# A nanobody against a Neisseriaceae HMA domain-containing protein

A phenylalanine on a β-strand anchors this site on the target, an HMA domain-containing protein from Neisseriaceae. The starting nanobody surrounds it with framework and loop residues, while also reaching along the strand and onto a charged helix nearby. All structures and outcomes described here are computational predictions, not laboratory measurements.

Target sequence: MSQSKMTITGLSNKADADKVAENTASVVGVKFVNVNYEQGFAIITHGDDFDAEAFKAAVNNLGFTAA

Starting nanobody: QVQLVESGGGLVQAGGSLRLSCAASGRTFDIQYVGWFRQAPGKEREIVGAIFMRSGKTYYADSVRGRVTISRDYAQNTVYLQMNSLKPEDTAVYYCAALAYDDDDDDYGGLGKIYWGQGTQVTVSS

Residues are numbered sequentially along each chain, not by an antibody scheme. The phenylalanine is target F32, enclosed by binder Y33, F37, A97, L99, I114 and W116. Each mutant is built from the best design so far and compared with it.

## CDR3 on the strands and CDR2 on the helix

G109P changes a CDR3 glycine whose backbone hydrogen-bonds to target N36. Carrying it, the binder is predicted to bind much like the starting design, and the mutation is not kept. Proline makes the same bond, which suggests that this contact does not need glycine's flexibility.

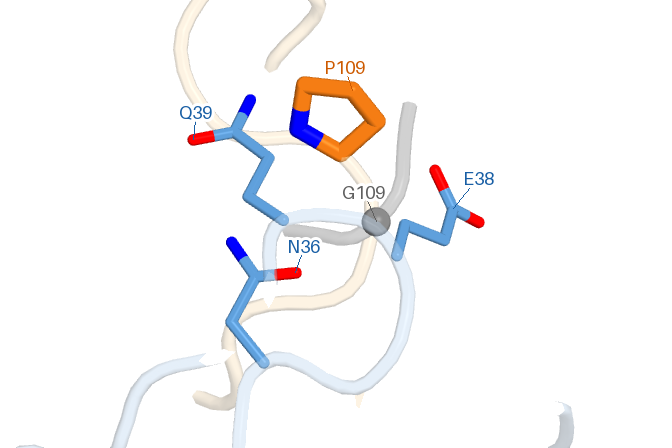
G109P is shown near target N36, E38 and Q39, with the old residue in gray, the new one in orange and target residues in blue. Only one of the repeated predictions is pictured each time, with dashes for its possible hydrogen bonds; the text counts only contacts that most of the models share.

L111M replaces a CDR3 leucine that rests against target N34, N36 and F41. The mutation seems to help predicted binding and is carried forward. Methionine keeps those contacts and adds target I43, while binder Y108 gains a hydrogen bond to target Y37. The longer, more flexible side chain may fit the strand surface more closely.

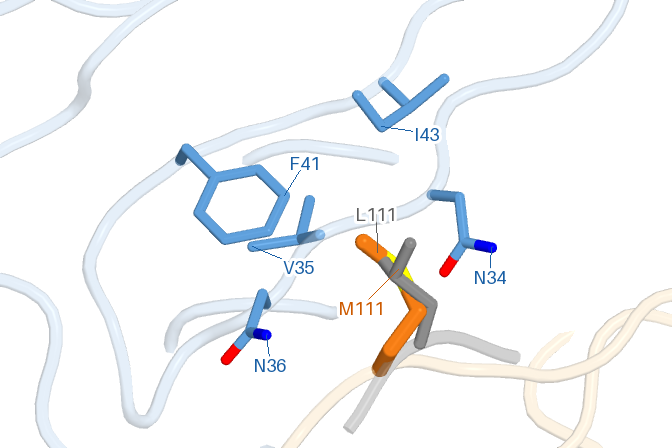
L111M is shown with target N34, N36, F41 and I43.

F52G removes a CDR2 ring that lies over target A21, E22 and A25, at the end of the helix. With it in place, predicted binding falls sharply, so phenylalanine stays. The mutant cannot be placed reliably on the target. Losing the ring probably leaves the small alanine side chains without a nonpolar partner.

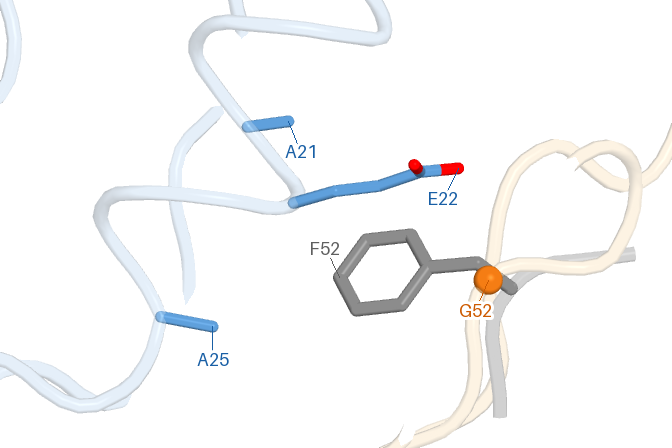
F52G is shown with target A21, E22 and A25.

G112T adds a branched side chain to a CDR3 residue whose backbone hydrogen-bonds to target N34. The prediction is a large impairment, and the mutant is dropped. Threonine keeps that bond and adds another to N34, and other CDR3 contacts form. However, binder Q32 and Y33 lose hydrogen bonds to the backbones of target A17 and V33, respectively, and binder F37 leaves target K31. The extra bulk may push the nanobody out of position.

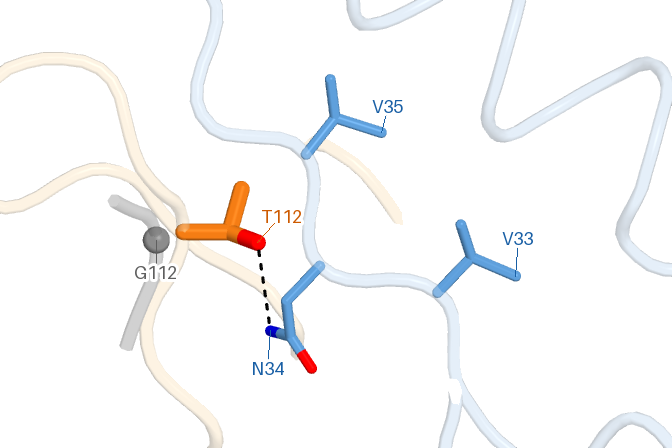
G112T is shown with target V33, N34 and V35.

M53L+D106P+M111L alters CDR2 and CDR3 residues that lack a lasting target contact, and also reverts the methionine lying on target N34, N36, F41 and I43. The set is predicted to underperform the best design so far and is not kept. Binder L53 and P106 still form no stable contact, and L111 touches the same residues as methionine, so reaching I43 cannot by itself explain methionine's earlier advantage. Binder Q32 loses its bond to the target A17 backbone. The reversion is a plausible cause, although the other mutations may contribute.

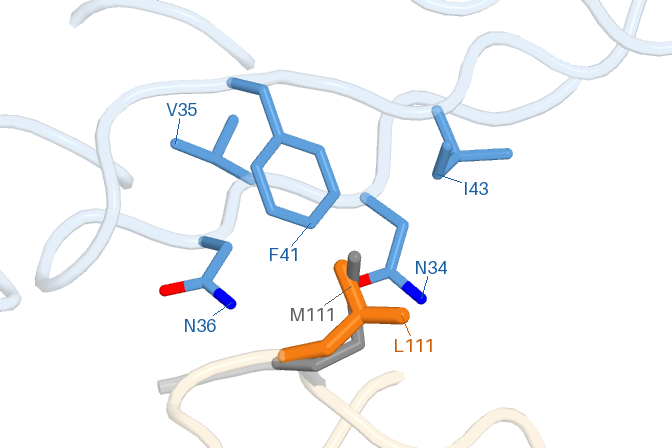
M111L is shown with target N34, N36, F41 and I43.

## The loops around target K14 and D18

Q32R+G109P+K113R changes CDR1 and CDR3 together. Binder Q32 hydrogen-bonds to target D18 and the A17 backbone, binder G109 bonds to target N36, and binder K113 has no consistent partner. Carrying these mutations, the binder is predicted to bind better than the best design so far, and all three are retained alongside M111.

Binder R32 forms a salt bridge with target D18 and lies against target K14 despite their shared positive charge. Binder P109 keeps the backbone bond, and R113 only grazes target N34. Elsewhere, binder D30 pairs with target K14, binder Y33 meets target A21, and binder G110 forms a backbone-to-backbone bond with target Y37. Binder R54, Y101 and Y108 give up a salt bridge to target D18, packing against V35 and a bond to Y37, respectively. The new charge pairs offer a likely explanation, but this mutant does not separate the mutations' effects.

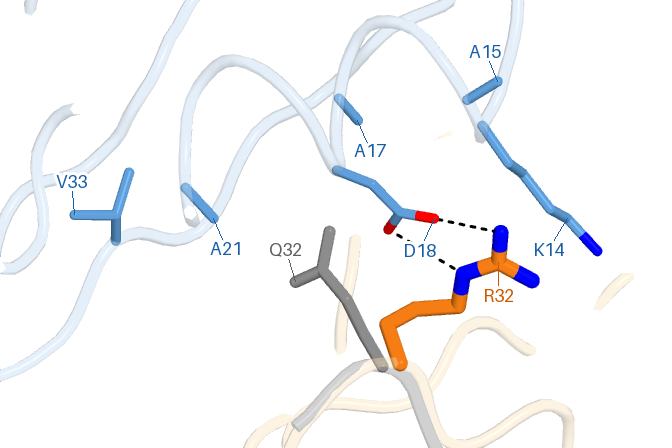
Q32R is shown with target K14, A17, D18 and A21.

D103N neutralizes a CDR3 aspartate that forms a salt bridge with target K14. The mutation seems not to matter for predicted binding and is left out. Asparagine holds no persistent contact, while binder Y101 gains one with target A17. The bridge may be dispensable because binder D30 also pairs with K14.

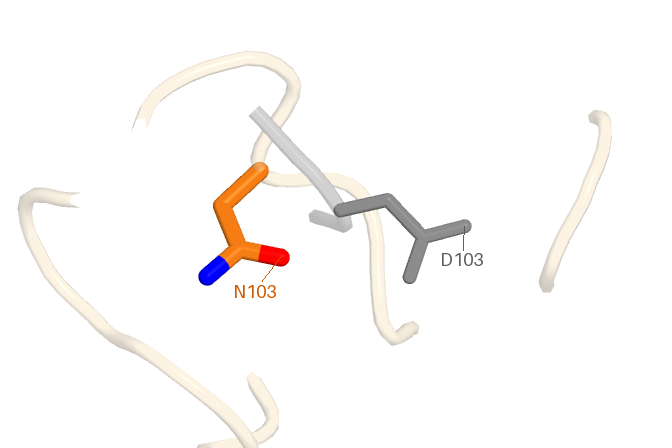
D103N is shown with the old binder laid onto the new pose and no target residue near enough to draw.

## The nonpolar surfaces of helix and strand

F52L puts an aliphatic side chain in place of the CDR2 ring covering target A21, E22 and A25. With it in place, modelled binding falls steeply, and F52 is retained. No dependable bound arrangement emerges, so new contacts cannot be assigned. Since both leucine and glycine fare badly, the position probably needs the ring's broad, flat surface as well as its hydrophobicity.

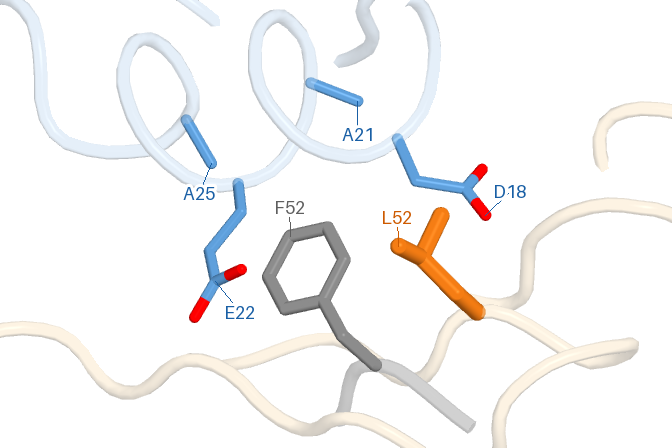
F52L is shown with target D18, A21, E22 and A25.

I114T changes a CDR3 isoleucine that presses against target F32. The prediction is a probable impairment, so isoleucine stays. Threonine still touches the ring, but its smaller, more polar side chain likely provides poorer hydrophobic cover.

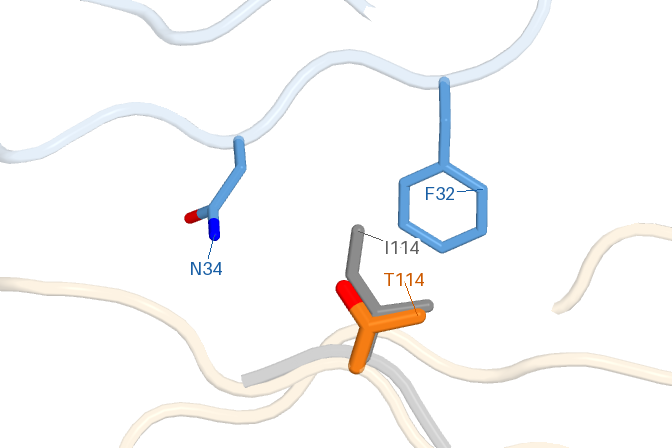
I114T is shown with target F32 and N34.

## CDR1 against the helix

R32L replaces the binder arginine that pairs with target D18 and lies along target K14. The mutant is predicted to underperform the best design so far by a wide margin and is discarded. Leucine touches D18 but can neither balance its charge nor hydrogen-bond through its side chain. Binder R54 regains its salt bridge to D18, apparently without making up the loss.

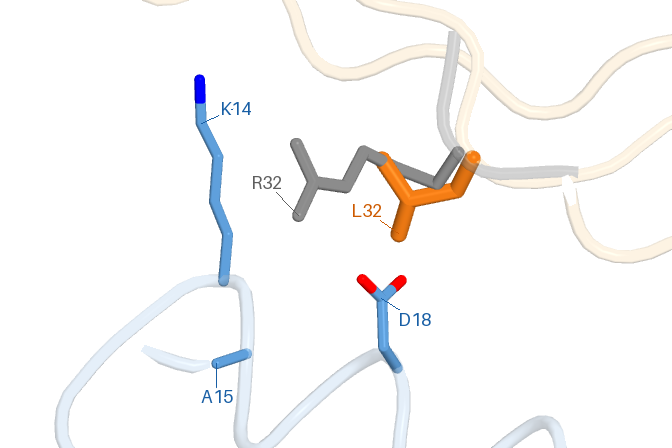
R32L is shown with target K14, A15 and D18.

R32D reverses the charge at the same position between target K14 and D18. Carrying it, the binder is expected to bind far worse, and arginine remains. Aspartate forms a salt bridge with K14 but sits close to the negative D18. Although binder R54 pairs with D18 again, it also approaches the positive K14, and binder E44 nears target D48. Binder D30 loses its bridge to K14, and binder Y33 and Y101 lose packing contacts. Together, these mutants suggest that complementing D18 matters more at this position than complementing K14.

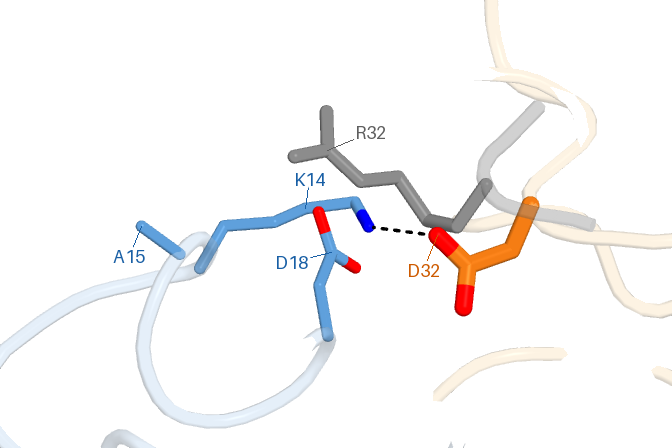
R32D is shown with target K14, A15 and D18.

R32Q+P109G+M111L restores the starting residues at the salt bridge to target D18, the backbone bond to target N36 and the patch around target F41. The combination seems to hurt predicted binding and is not adopted. Binder Q32 hydrogen-bonds to D18, while G109 and L111 keep their predecessors' partners. Binder R54 returns to D18, but binder D30 and Y101 lose target K14, and binder Y33 loses target A21. Giving up both arginine and methionine plausibly explains the decline, though their shares are unresolved.

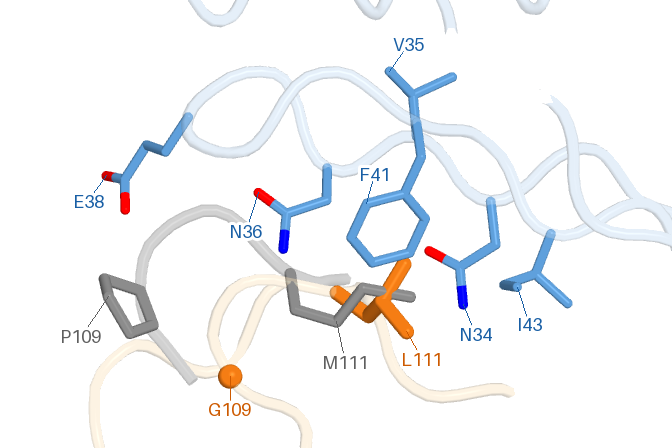
M111L and P109G are shown with target N34, N36, E38, F41 and I43.

## CDR3 along target N34 to E38

P109S+M111D+R113A changes the binder proline bonded to target N36, the methionine on target N34, N36, F41 and I43, and the arginine that brushes N34. With these in place, computed binding falls greatly, and the set is rejected. Binder D111 hydrogen-bonds to N36 but loses methionine's packing, and S109 and A113 make only glancing contacts. The backbone bond between binder G110 and target Y37 also disappears. Placing a charge against a partly hydrophobic patch is a likely cost, although no mutant tests it alone.

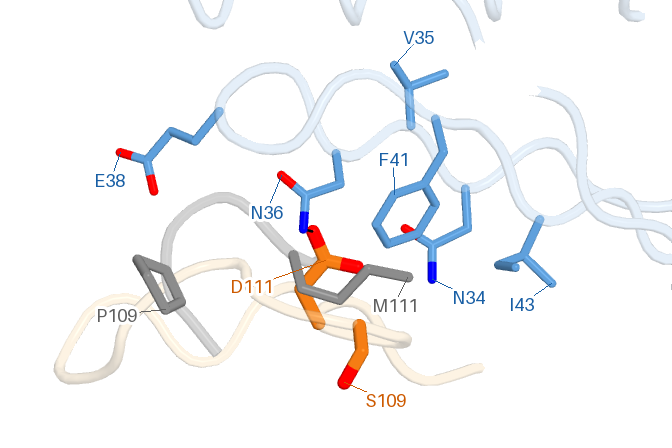
M111D and P109S are shown with target N34, N36, E38, F41 and I43.

G110A adds a methyl group to the glycine that shares a backbone hydrogen bond with target Y37. The predicted result is a probable wash, so glycine stays. Alanine instead rests against target Y37 and E38, and binder P109 loses its bond to target N36. The new packing may offset the lost bonds.

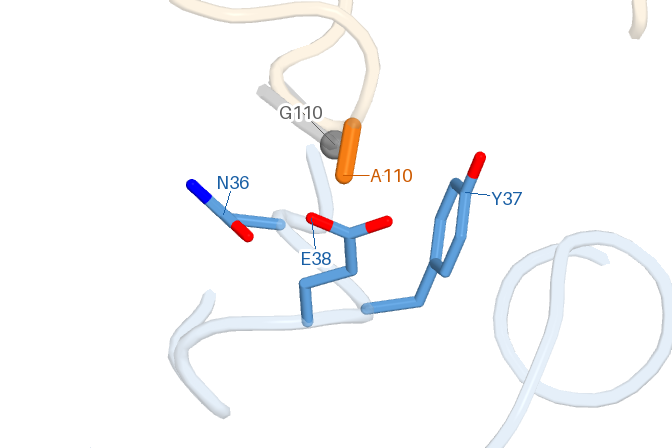
G110A is shown with target N36, Y37 and E38.

G112P introduces a rigid ring where the binder backbone hydrogen-bonds to target N34. The mutant is predicted to fall far short of the best design so far and is set aside. Proline keeps a backbone bond and adds packing against N34. However, binder Y33 loses target A21 and its bond to the V33 backbone, and binder A97 leaves target F32. As with threonine, local gains accompany losses elsewhere, suggesting that glycine's size or backbone freedom lets the surrounding interface seat properly.

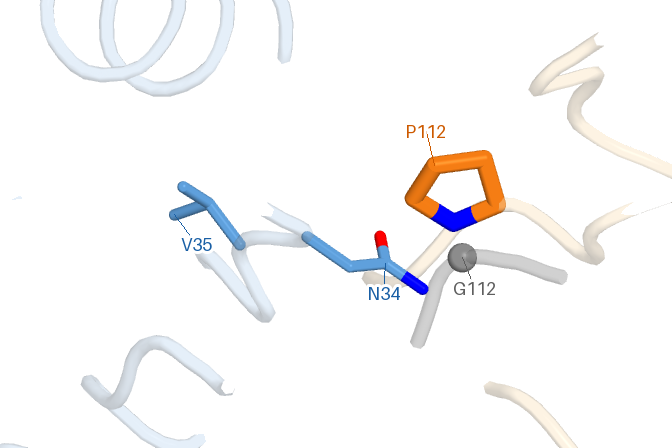
G112P is shown with target N34 and V35.

P109F puts a large aromatic residue at the position whose backbone bonds to target N36. Carrying it, the binder is predicted to bind about as well as the best design so far, which remains unchanged. Phenylalanine trades that bond for contact with target E38. The similar outcomes for glycine, proline and phenylalanine suggest a tolerant position.

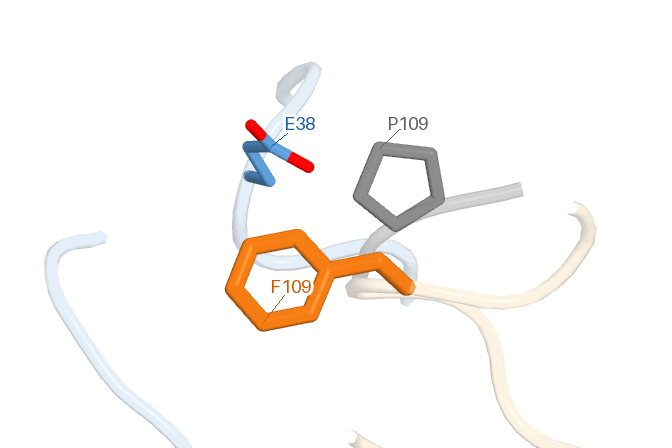
P109F is shown with target E38.

## The whole interface

The best design overall carries Q32R+G109P+L111M+K113R. It is predicted to bind far better than the starting nanobody, and its interface is modelled with confidence.

Final sequence: QVQLVESGGGLVQAGGSLRLSCAASGRTFDIRYVGWFRQAPGKEREIVGAIFMRSGKTYYADSVRGRVTISRDYAQNTVYLQMNSLKPEDTAVYYCAALAYDDDDDDYPGMGRIYWGQGTQVTVSS

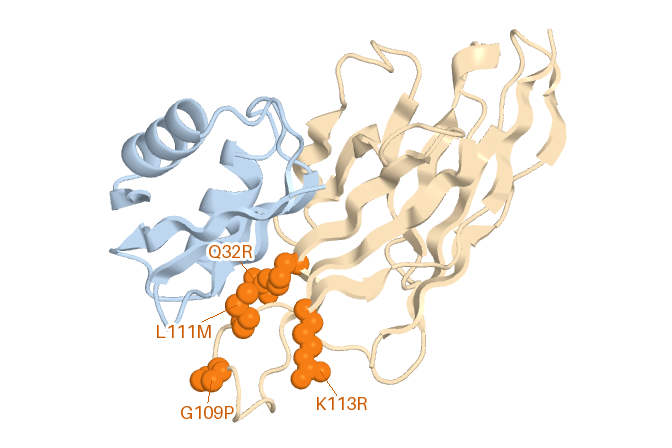
The final complex is shown with the target in pale blue, the binder in pale orange and the side chains that differ from the start as orange spheres.

Along the target helix, the predictions favor arginine at binder position 32, facing target D18, and phenylalanine at binder position 52, covering target A21, E22 and A25. On the strands, they favor methionine at binder position 111 over target F41 and I43, glycine at binder position 112 beside target N34, and a hydrophobic enclosure for target F32 that includes binder I114. Binder positions 103, 109 and 110 tolerate the single mutations tried, while R113 has no demonstrated benefit of its own.

The same predictions argue against a nonpolar or acidic residue at binder position 32, loss of the ring at 52, added bulk at 112, a smaller polar residue at 114 and, less certainly, a negative charge at 111.